Side-chain requirements of a minibinder against an Algoriphagus PKD domain-containing protein

The starting design is a 66-residue minibinder with two strands and a helix, which sits against its target, a PKD domain-containing protein from Algoriphagus, mainly by pairing strand with strand. All structures here are computed, and the effect of each mutation is inferred from the predicted interface rather than measured.

Target sequence: MKKLFLSTILSIFFLGFSTSCSEEDKDNFECAVESGKVDLYHDVDSSDPKTINLELRYVGNHTVLDILWDYGDGTSETVSGKETSHTYADAGNYKVTATFIIQEDSNNFCEFELDENVTAAE

Starting binder sequence: QNKIKKFKIFKFLFRFKNSEDSDDEVYFSITIVKTDDQNITEEEAKELAKKEAEKMYEEYLKLLKQ

Here is the predicted structure of the unmutated complex.
């Protein structure tokens, strides 16, 4: 079995036909490049089907600051590091949102919001 | 002073098979990124991503014929 993986970044703010190359466009482009380097992963805890283990994976070389996790059940928390775990009270489908900052340098910060759908089982 | 740019990221994965009996699969991972002031929904982002993945697959098929 042969599998080929290709990926690309489509940035909405560059879809127009503009000839301008402003400082704002350069900053947005730099953040768009970083957006291609992050992703969310999850698995269901092996010992509890209502516990979801979550990870923000970043393959870039900048600093990821503390992550705000919104678990989609009315609870949230800010976590140091890129991993968290959450136990849902009820089985169901939830949308988890990670909000985080990648600091490119002392003056440039990209804030991202990224969602992950998870299922807590009985 | 605070130069925080705010973005929403959507990530989509599309799978294409060359035929029903083929072992070959091609996956396209599409990252859609927007600023907060752009008014696009996740469904609209998925449709844009799907169109891009289909274009990439068409180009891939053309390269196989060369």

The binder's first strand forms backbone hydrogen bonds with target Phe109, Glu111 and Glu113, and several of its side chains reach a target helix. The second strand pairs with the largely hydrophobic target segment from Lys2 to Ile12, against which the binder's helix also rests. Each mutant is built from, and compared with, the best design so far, called the incumbent.

The first mutant combines Thr35Ser and Gln38Ile. Both original residues touch target Phe13, and the glutamine also lies against target Ile12 and hydrogen-bonds to its backbone. The mutant comes out ahead in the prediction and becomes the incumbent. Binder Ser35 now pairs its backbone with target Ile12, while binder Ile38 covers target Ile12, Phe13 and Phe14. A nonpolar side chain plausibly suits this greasy patch, although neither mutation can be credited separately.

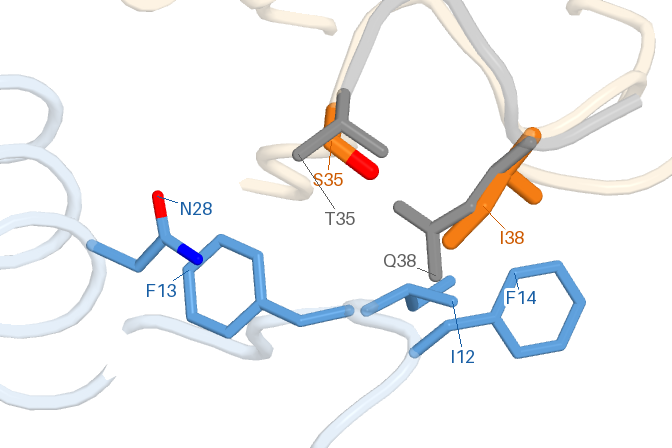
Gln38Ile and Thr35Ser beside target Ile12, Phe13 and Phe14, with old side chains gray, new ones orange and target residues blue. Here and below, any dashes link polar atoms that lie close in one sampled model; the discussion ignores those that don't recur across predictions.

Lys5Tyr and Thr31Ile alter both strands. The lysine lies against target Asp27, and the threonine touches target Ile9 while pairing with Thr8 and Leu10. This mutant falls far behind, with no reliable predicted placement. Loss of the charge or crowding at the paired strands could be responsible, but there are no new contacts to interpret.

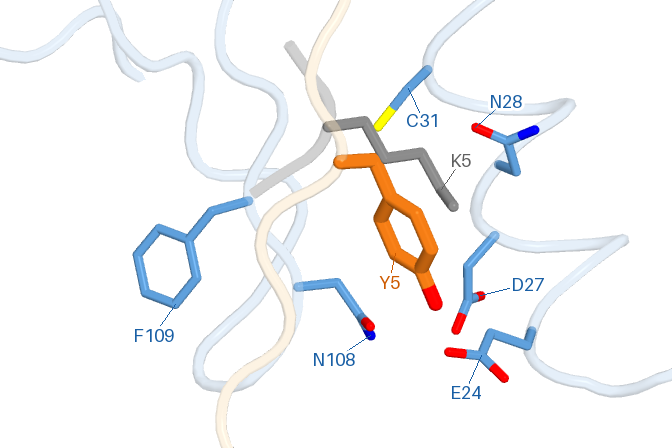
Lys5Tyr with target Glu24, Asp27, Asn28 and Cys31.

Thr31Asp changes the same threonine, alongside Lys34Ile and Tyr60Leu, whose original residues graze target Ile12 and rest on target Leu4, respectively. The prediction puts the mutant far behind and cannot settle on a complex. Aspartate favors strands poorly and would bring a charge beside target Ile9, making it a reasonable suspect.

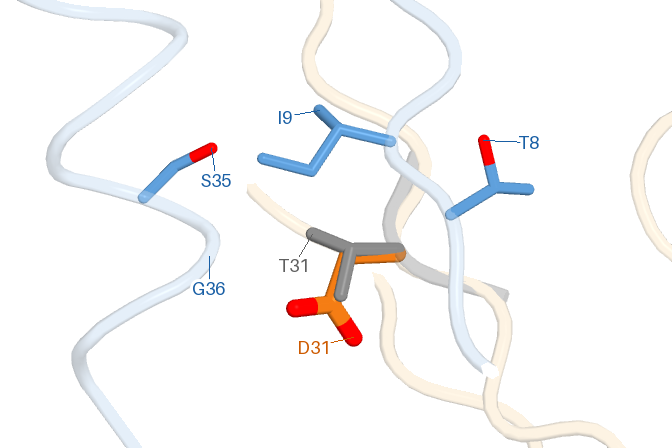
Thr31Asp laid onto the incumbent's pose, near target Thr8, Ile9 and Ser35.

In the mutant carrying Phe28Val, Ile32Val and Asp36Lys, the outgoing phenylalanine touches target Leu6, the isoleucine touches target Leu10, and the aspartate has no lasting partner. It comes out ahead, and all three mutations pass into the new incumbent. The valines retain the leucine contacts, binder Lys36 forms a salt bridge with target Glu113, and binder Met56 gains target Leu6 and Ser7. Better charge matching may contribute, as may smaller side chains that let the helix approach.

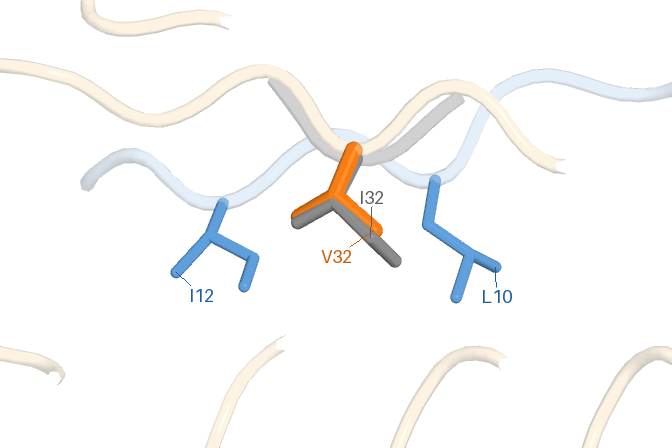
Ile32Val beside target Leu10 and Ile12.

Lys3Glu and Ile40Ala replace loop residues that only brush target Phe109 and Ile12, respectively. The pair comes out behind. Neither new residue holds a contact, and backbone hydrogen bonds disappear between binder Lys5 and target Phe109 and between binder Ser35 and target Ile12. Peripheral residues may therefore help keep the strand ends paired.

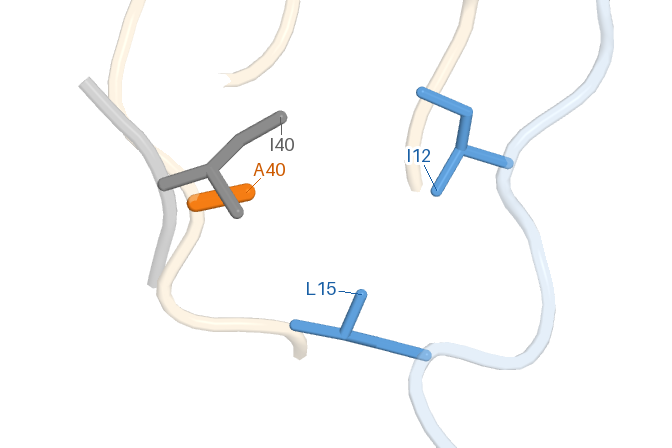
Ile40Ala near target Ile12 and Leu15.

Asn39Pro and Leu64Lys affect a loop and a helix position, neither in steady contact with the target. The result is about level, so the incumbent stays. The proline just reaches target Leu15 and the lysine remains free, consistent with both lying at or beyond the interface's margin.

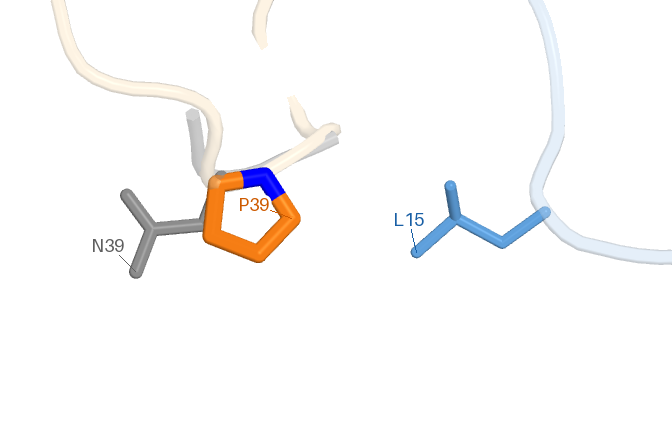
Asn39Pro beside target Leu15.

The next mutant joins Asn2Pro, Asp24Glu and Ser29Phe. The asparagine has no regular partner, the aspartate touches target Lys2, and the serine sits against target Ser7 while pairing with Leu6 and Thr8. It trails the incumbent by a wide margin, and its position on the target is uncertain. A phenyl ring may not fit where serine sits in the middle of the pairing, though the other mutations could contribute.

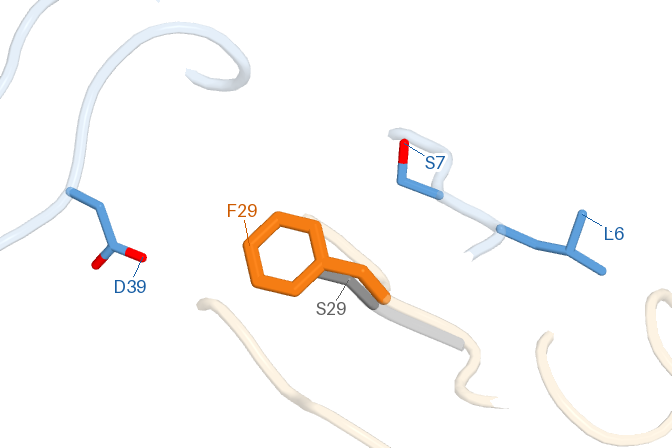
Ser29Phe superimposed on the incumbent's pose, with target Leu6, Ser7 and Asp39.

Asp24Glu, next to target Lys2, recurs with Glu52Gln, at a helix residue touching target Leu10. The prediction is essentially unchanged, and neither is kept. Glutamine preserves the leucine contact, suggesting that the charge matters little there, while the new glutamate skims target Lys2 and Leu4. Asp24Glu thus seems an unlikely cause of the preceding loss.

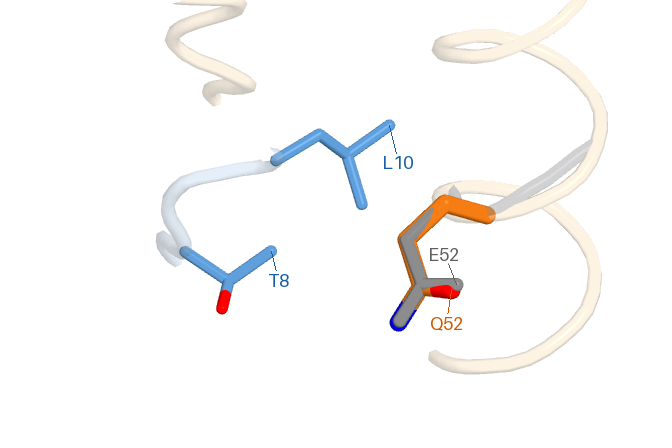
Glu52Gln with target Thr8 and Leu10.

Phe7Gln, Ser29Gly and Tyr60Leu remove a ring lodged among target Asn28, Cys31 and Phe112, the serine beside target Ser7, and the tyrosine on target Leu4. This combination lands far behind, without a dependable model of the complex. Glutamine probably sacrifices nonpolar packing and glycine may loosen the strand, but their shares cannot be separated from that of Tyr60Leu.

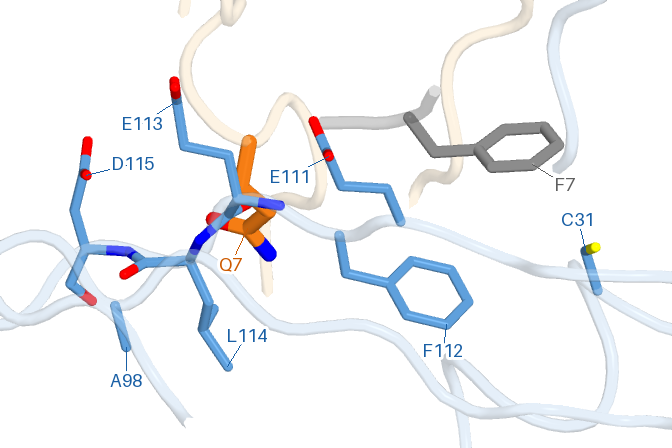
Phe7Gln placed on the incumbent's pose, among target Cys31, Glu111, Phe112 and Glu113.

Leu13Ile, at a position with no stable target contact, accompanies another Ser29Phe opposite target Ser7. The mutant comes out far behind and cannot be placed with confidence. Since Ser29Phe has now fared this way with different partners, excess bulk at binder position 29 is the simplest inference.

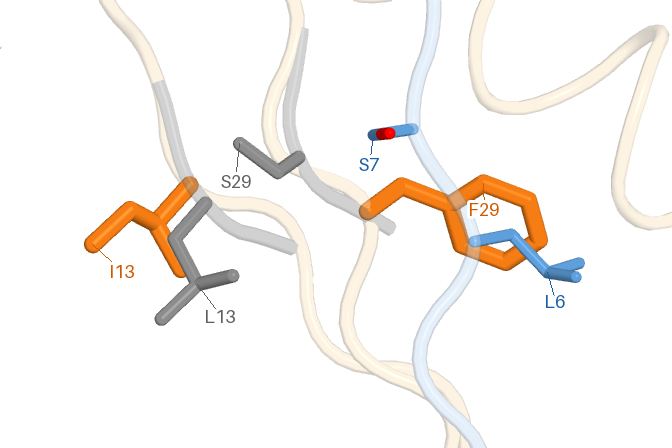
Ser29Phe and Leu13Ile laid onto the incumbent's pose, with target Leu6 and Ser7.

Asp24Glu is next paired with Glu43Lys; the aspartate touches target Lys2, whereas the helix glutamate has no consistent partner. Mutant and incumbent come out roughly even, and the incumbent is retained. The longer acid still meets target Lys2 and the new lysine engages nothing, which probably explains the indifference.

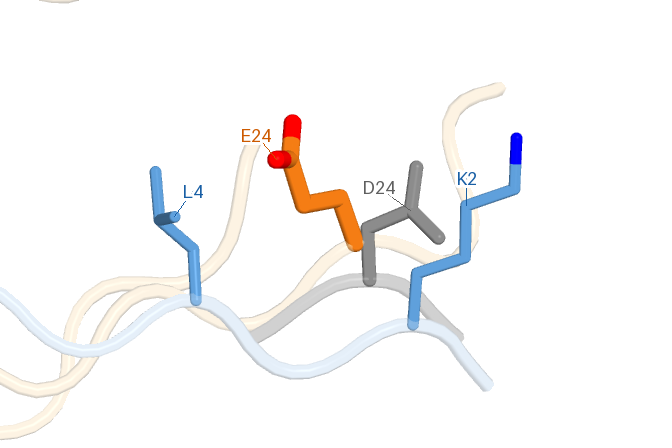
Asp24Glu beside target Lys2 and Leu4.

Lys5Leu, Lys11Gly and Asp23Leu each remove a charge. In the incumbent, Lys5 forms a salt bridge with target Asp27 and a hydrogen bond with target Asn108. Binder Lys11 bonds to the backbone of target Ser35 and Val38, and binder Asp23 touches target Met1. The prediction leaves this mutant far behind, with no trustworthy arrangement. Losing polar anchors at both ends of the first strand's contact region is a plausible cause.

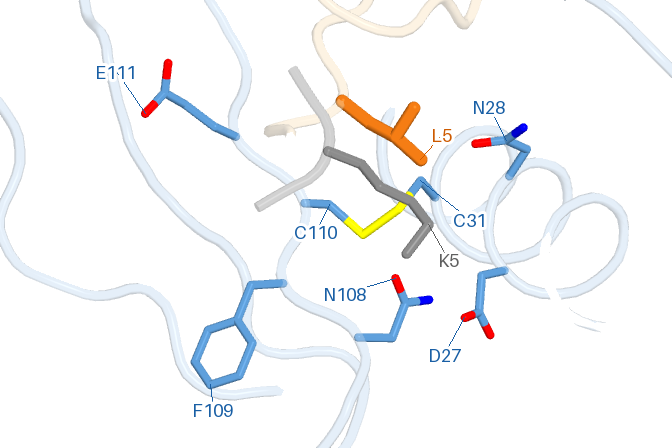
Lys5Leu overlaid on the incumbent's pose, near target Asp27, Asn108 and Phe109.

Ile4Thr and Val26Ile replace an isoleucine lying on target Phe109 and Glu111 and a valine lying on target Leu6. They come out about level and are not adopted. Threonine keeps the contact with target Phe109, and the new isoleucine shifts to target Leu4. Both preserve a branched shape, which may be enough at these positions.

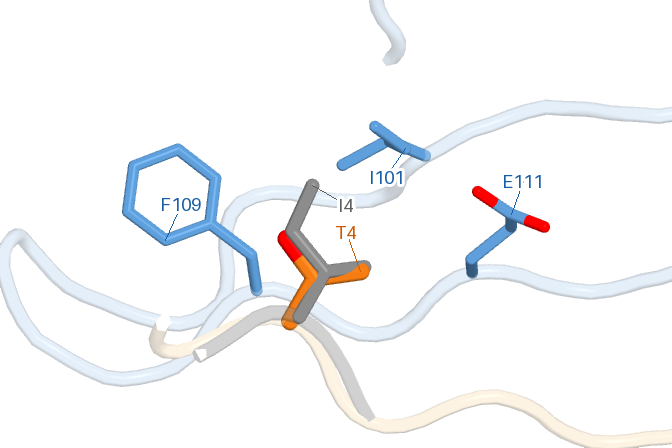
Ile4Thr with target Ile101, Phe109 and Glu111.

Lys5Tyr returns with Phe7Met and Lys34Gln, changing the partner of target Asp27, the ring against target Cys31 and Phe112, and a lysine grazing target Ile12. This mutant comes out behind. Tyrosine lies along the target helix and hydrogen-bonds to its Asp27, methionine occupies the ring's site, and backbone pairing persists. The added packing may not repay the lost salt bridge and ring. Because tyrosine can be accommodated here, suspicion for the earlier large loss shifts toward Thr31Ile, although the backgrounds differ.

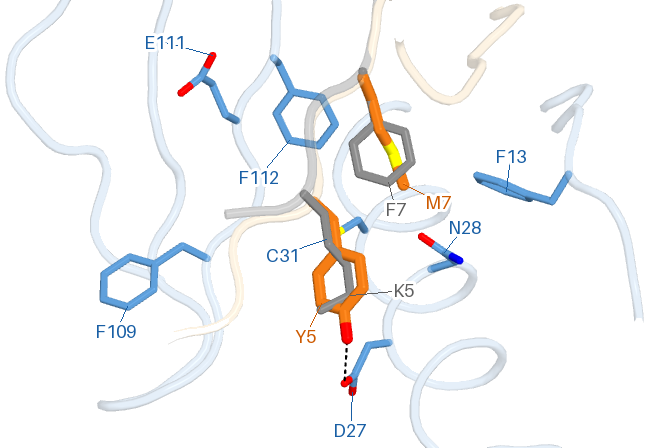
Lys5Tyr and Phe7Met among target Asp27, Asn28, Cys31 and Phe112.

Ile4Leu and Lys5Glu alter the residue on target Phe109 and Glu111 and its neighbor, which bonds to target Asp27 and Asn108. The incumbent stays ahead of this pair in the prediction. Leucine keeps its contacts and adds target Ile101, but glutamate retains only backbone pairing with target Glu111. Reversing a charge beside an acidic surface is the likelier cost.

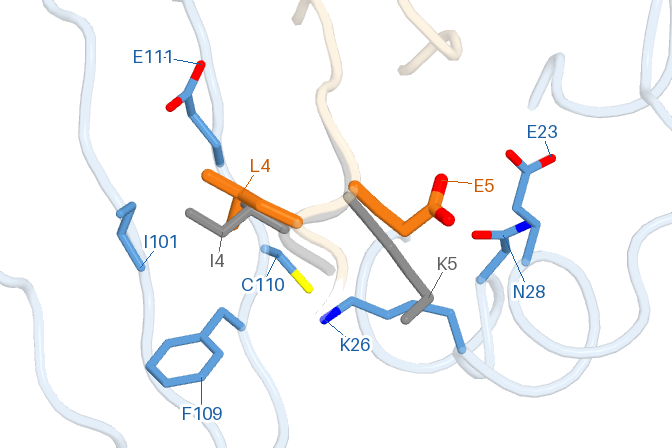
Lys5Glu and Ile4Leu with target Asn28, Ile101, Phe109 and Glu111.

Lys3Arg and Lys6Arg exchange lysines that respectively brush target Phe109 and rest on target Glu111. The outcome is a near tie, leaving the incumbent in place. Binder Arg3 forms salt bridges with target Glu24 and Asp27, and binder Arg6 with target Glu111, while binder Ile38 trades target Ile12 for Leu15. The contacts do not readily explain the absence of a gain, though exposed salt bridges often contribute little.

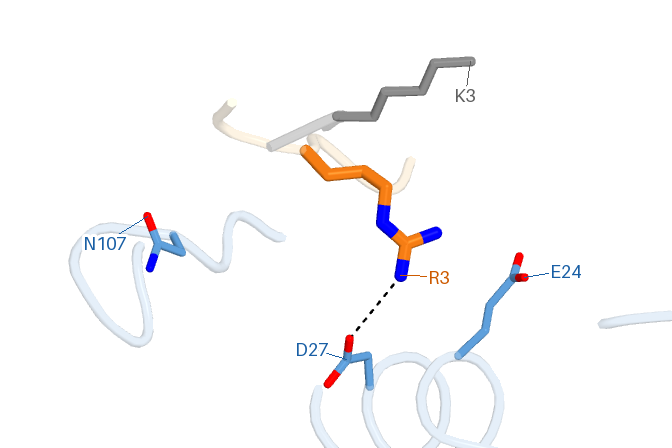
Lys3Arg near target Glu24, Asp27 and Asn107.

Phe7His, Ile9Val and Asp23Tyr change the ring beside target Cys31 and Phe112, the isoleucine against target Ser35, Phe112 and Leu114, and the aspartate on target Met1. The mutant ends up far behind, its placement unresolved. A more polar ring and a shorter neighbor may together undermine the packing around target Phe112.

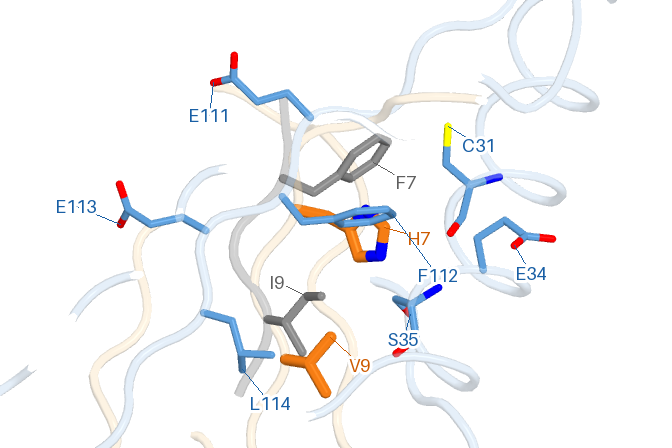
Phe7His and Ile9Val set onto the incumbent's pose, with target Cys31, Ser35, Phe112 and Leu114.

Ile9Leu, Ile30Thr and Ile38Glu replace three isoleucines, which touch the target around Phe112, at Leu10, and from Ile12 to Phe14, respectively. Together they come out behind. Leucine preserves the old contacts, but threonine moves to target Thr8 and glutamate gives up target Phe13 and Phe14. Reduced hydrophobic coverage by the two polar residues is the probable reason.

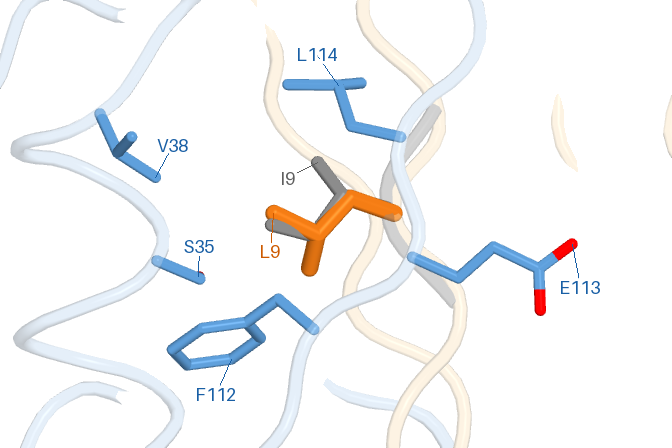
Ile9Leu beside target Ser35, Phe112 and Leu114.

The best design overall carries Phe28Val, Ile32Val, Thr35Ser, Asp36Lys and Gln38Ile. It comes out ahead of the starting design, and its interface is predicted with confidence.

Final binder sequence: QNKIKKFKIFKFLFRFKNSEDSDDEVYVSITVVKSKDINITEEEAKELAKKEAEKMYEEYLKLLKQ

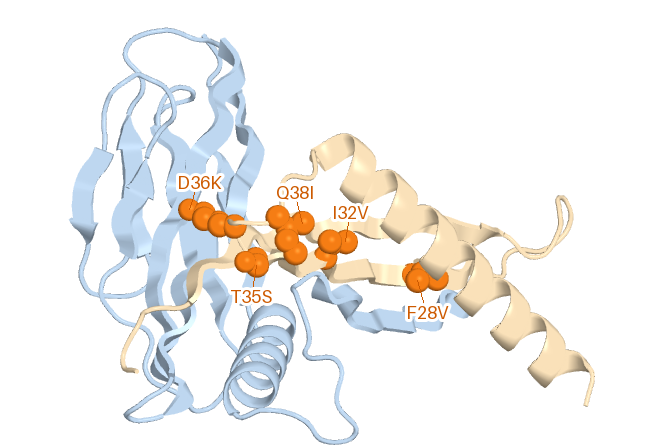
The whole final complex, with the target pale blue, the binder pale orange and side chains that differ from the start as orange spheres.

The predictions favor a binder that keeps both strands paired with the target, although preferences at single positions remain inferences because the mutations come in groups. On the first strand, they favor Lys5 facing target Asp27, hydrophobic Phe7 and Ile9 around target Phe112, and Lys11 reaching the backbone at the end of the target helix. On the second, they favor small, uncharged Ser29 and Thr31, with nonpolar residues at binder positions 28, 30 and 32 against the target's leucines; valine suffices at 28 and 32. Beyond these, the preferred binder has Ser35 extending the pairing, Lys36 meeting target Glu113, and Ile38 covering the target's Ile12 to Phe14 patch.

The changes to avoid are those found in mutants that fall behind: bulk or glycine at binder position 29, isoleucine or aspartate at 31, polar replacements at 7, 30 or 38, and loss of the lysines at 5 and 11. Even the lightly engaged positions 3 and 40 deserve care. Extra salt bridges from positions 3 and 6 bring no predicted advantage, so the priority is intact backbone pairing, supported by side chains that match the size and polarity of the adjoining target surface.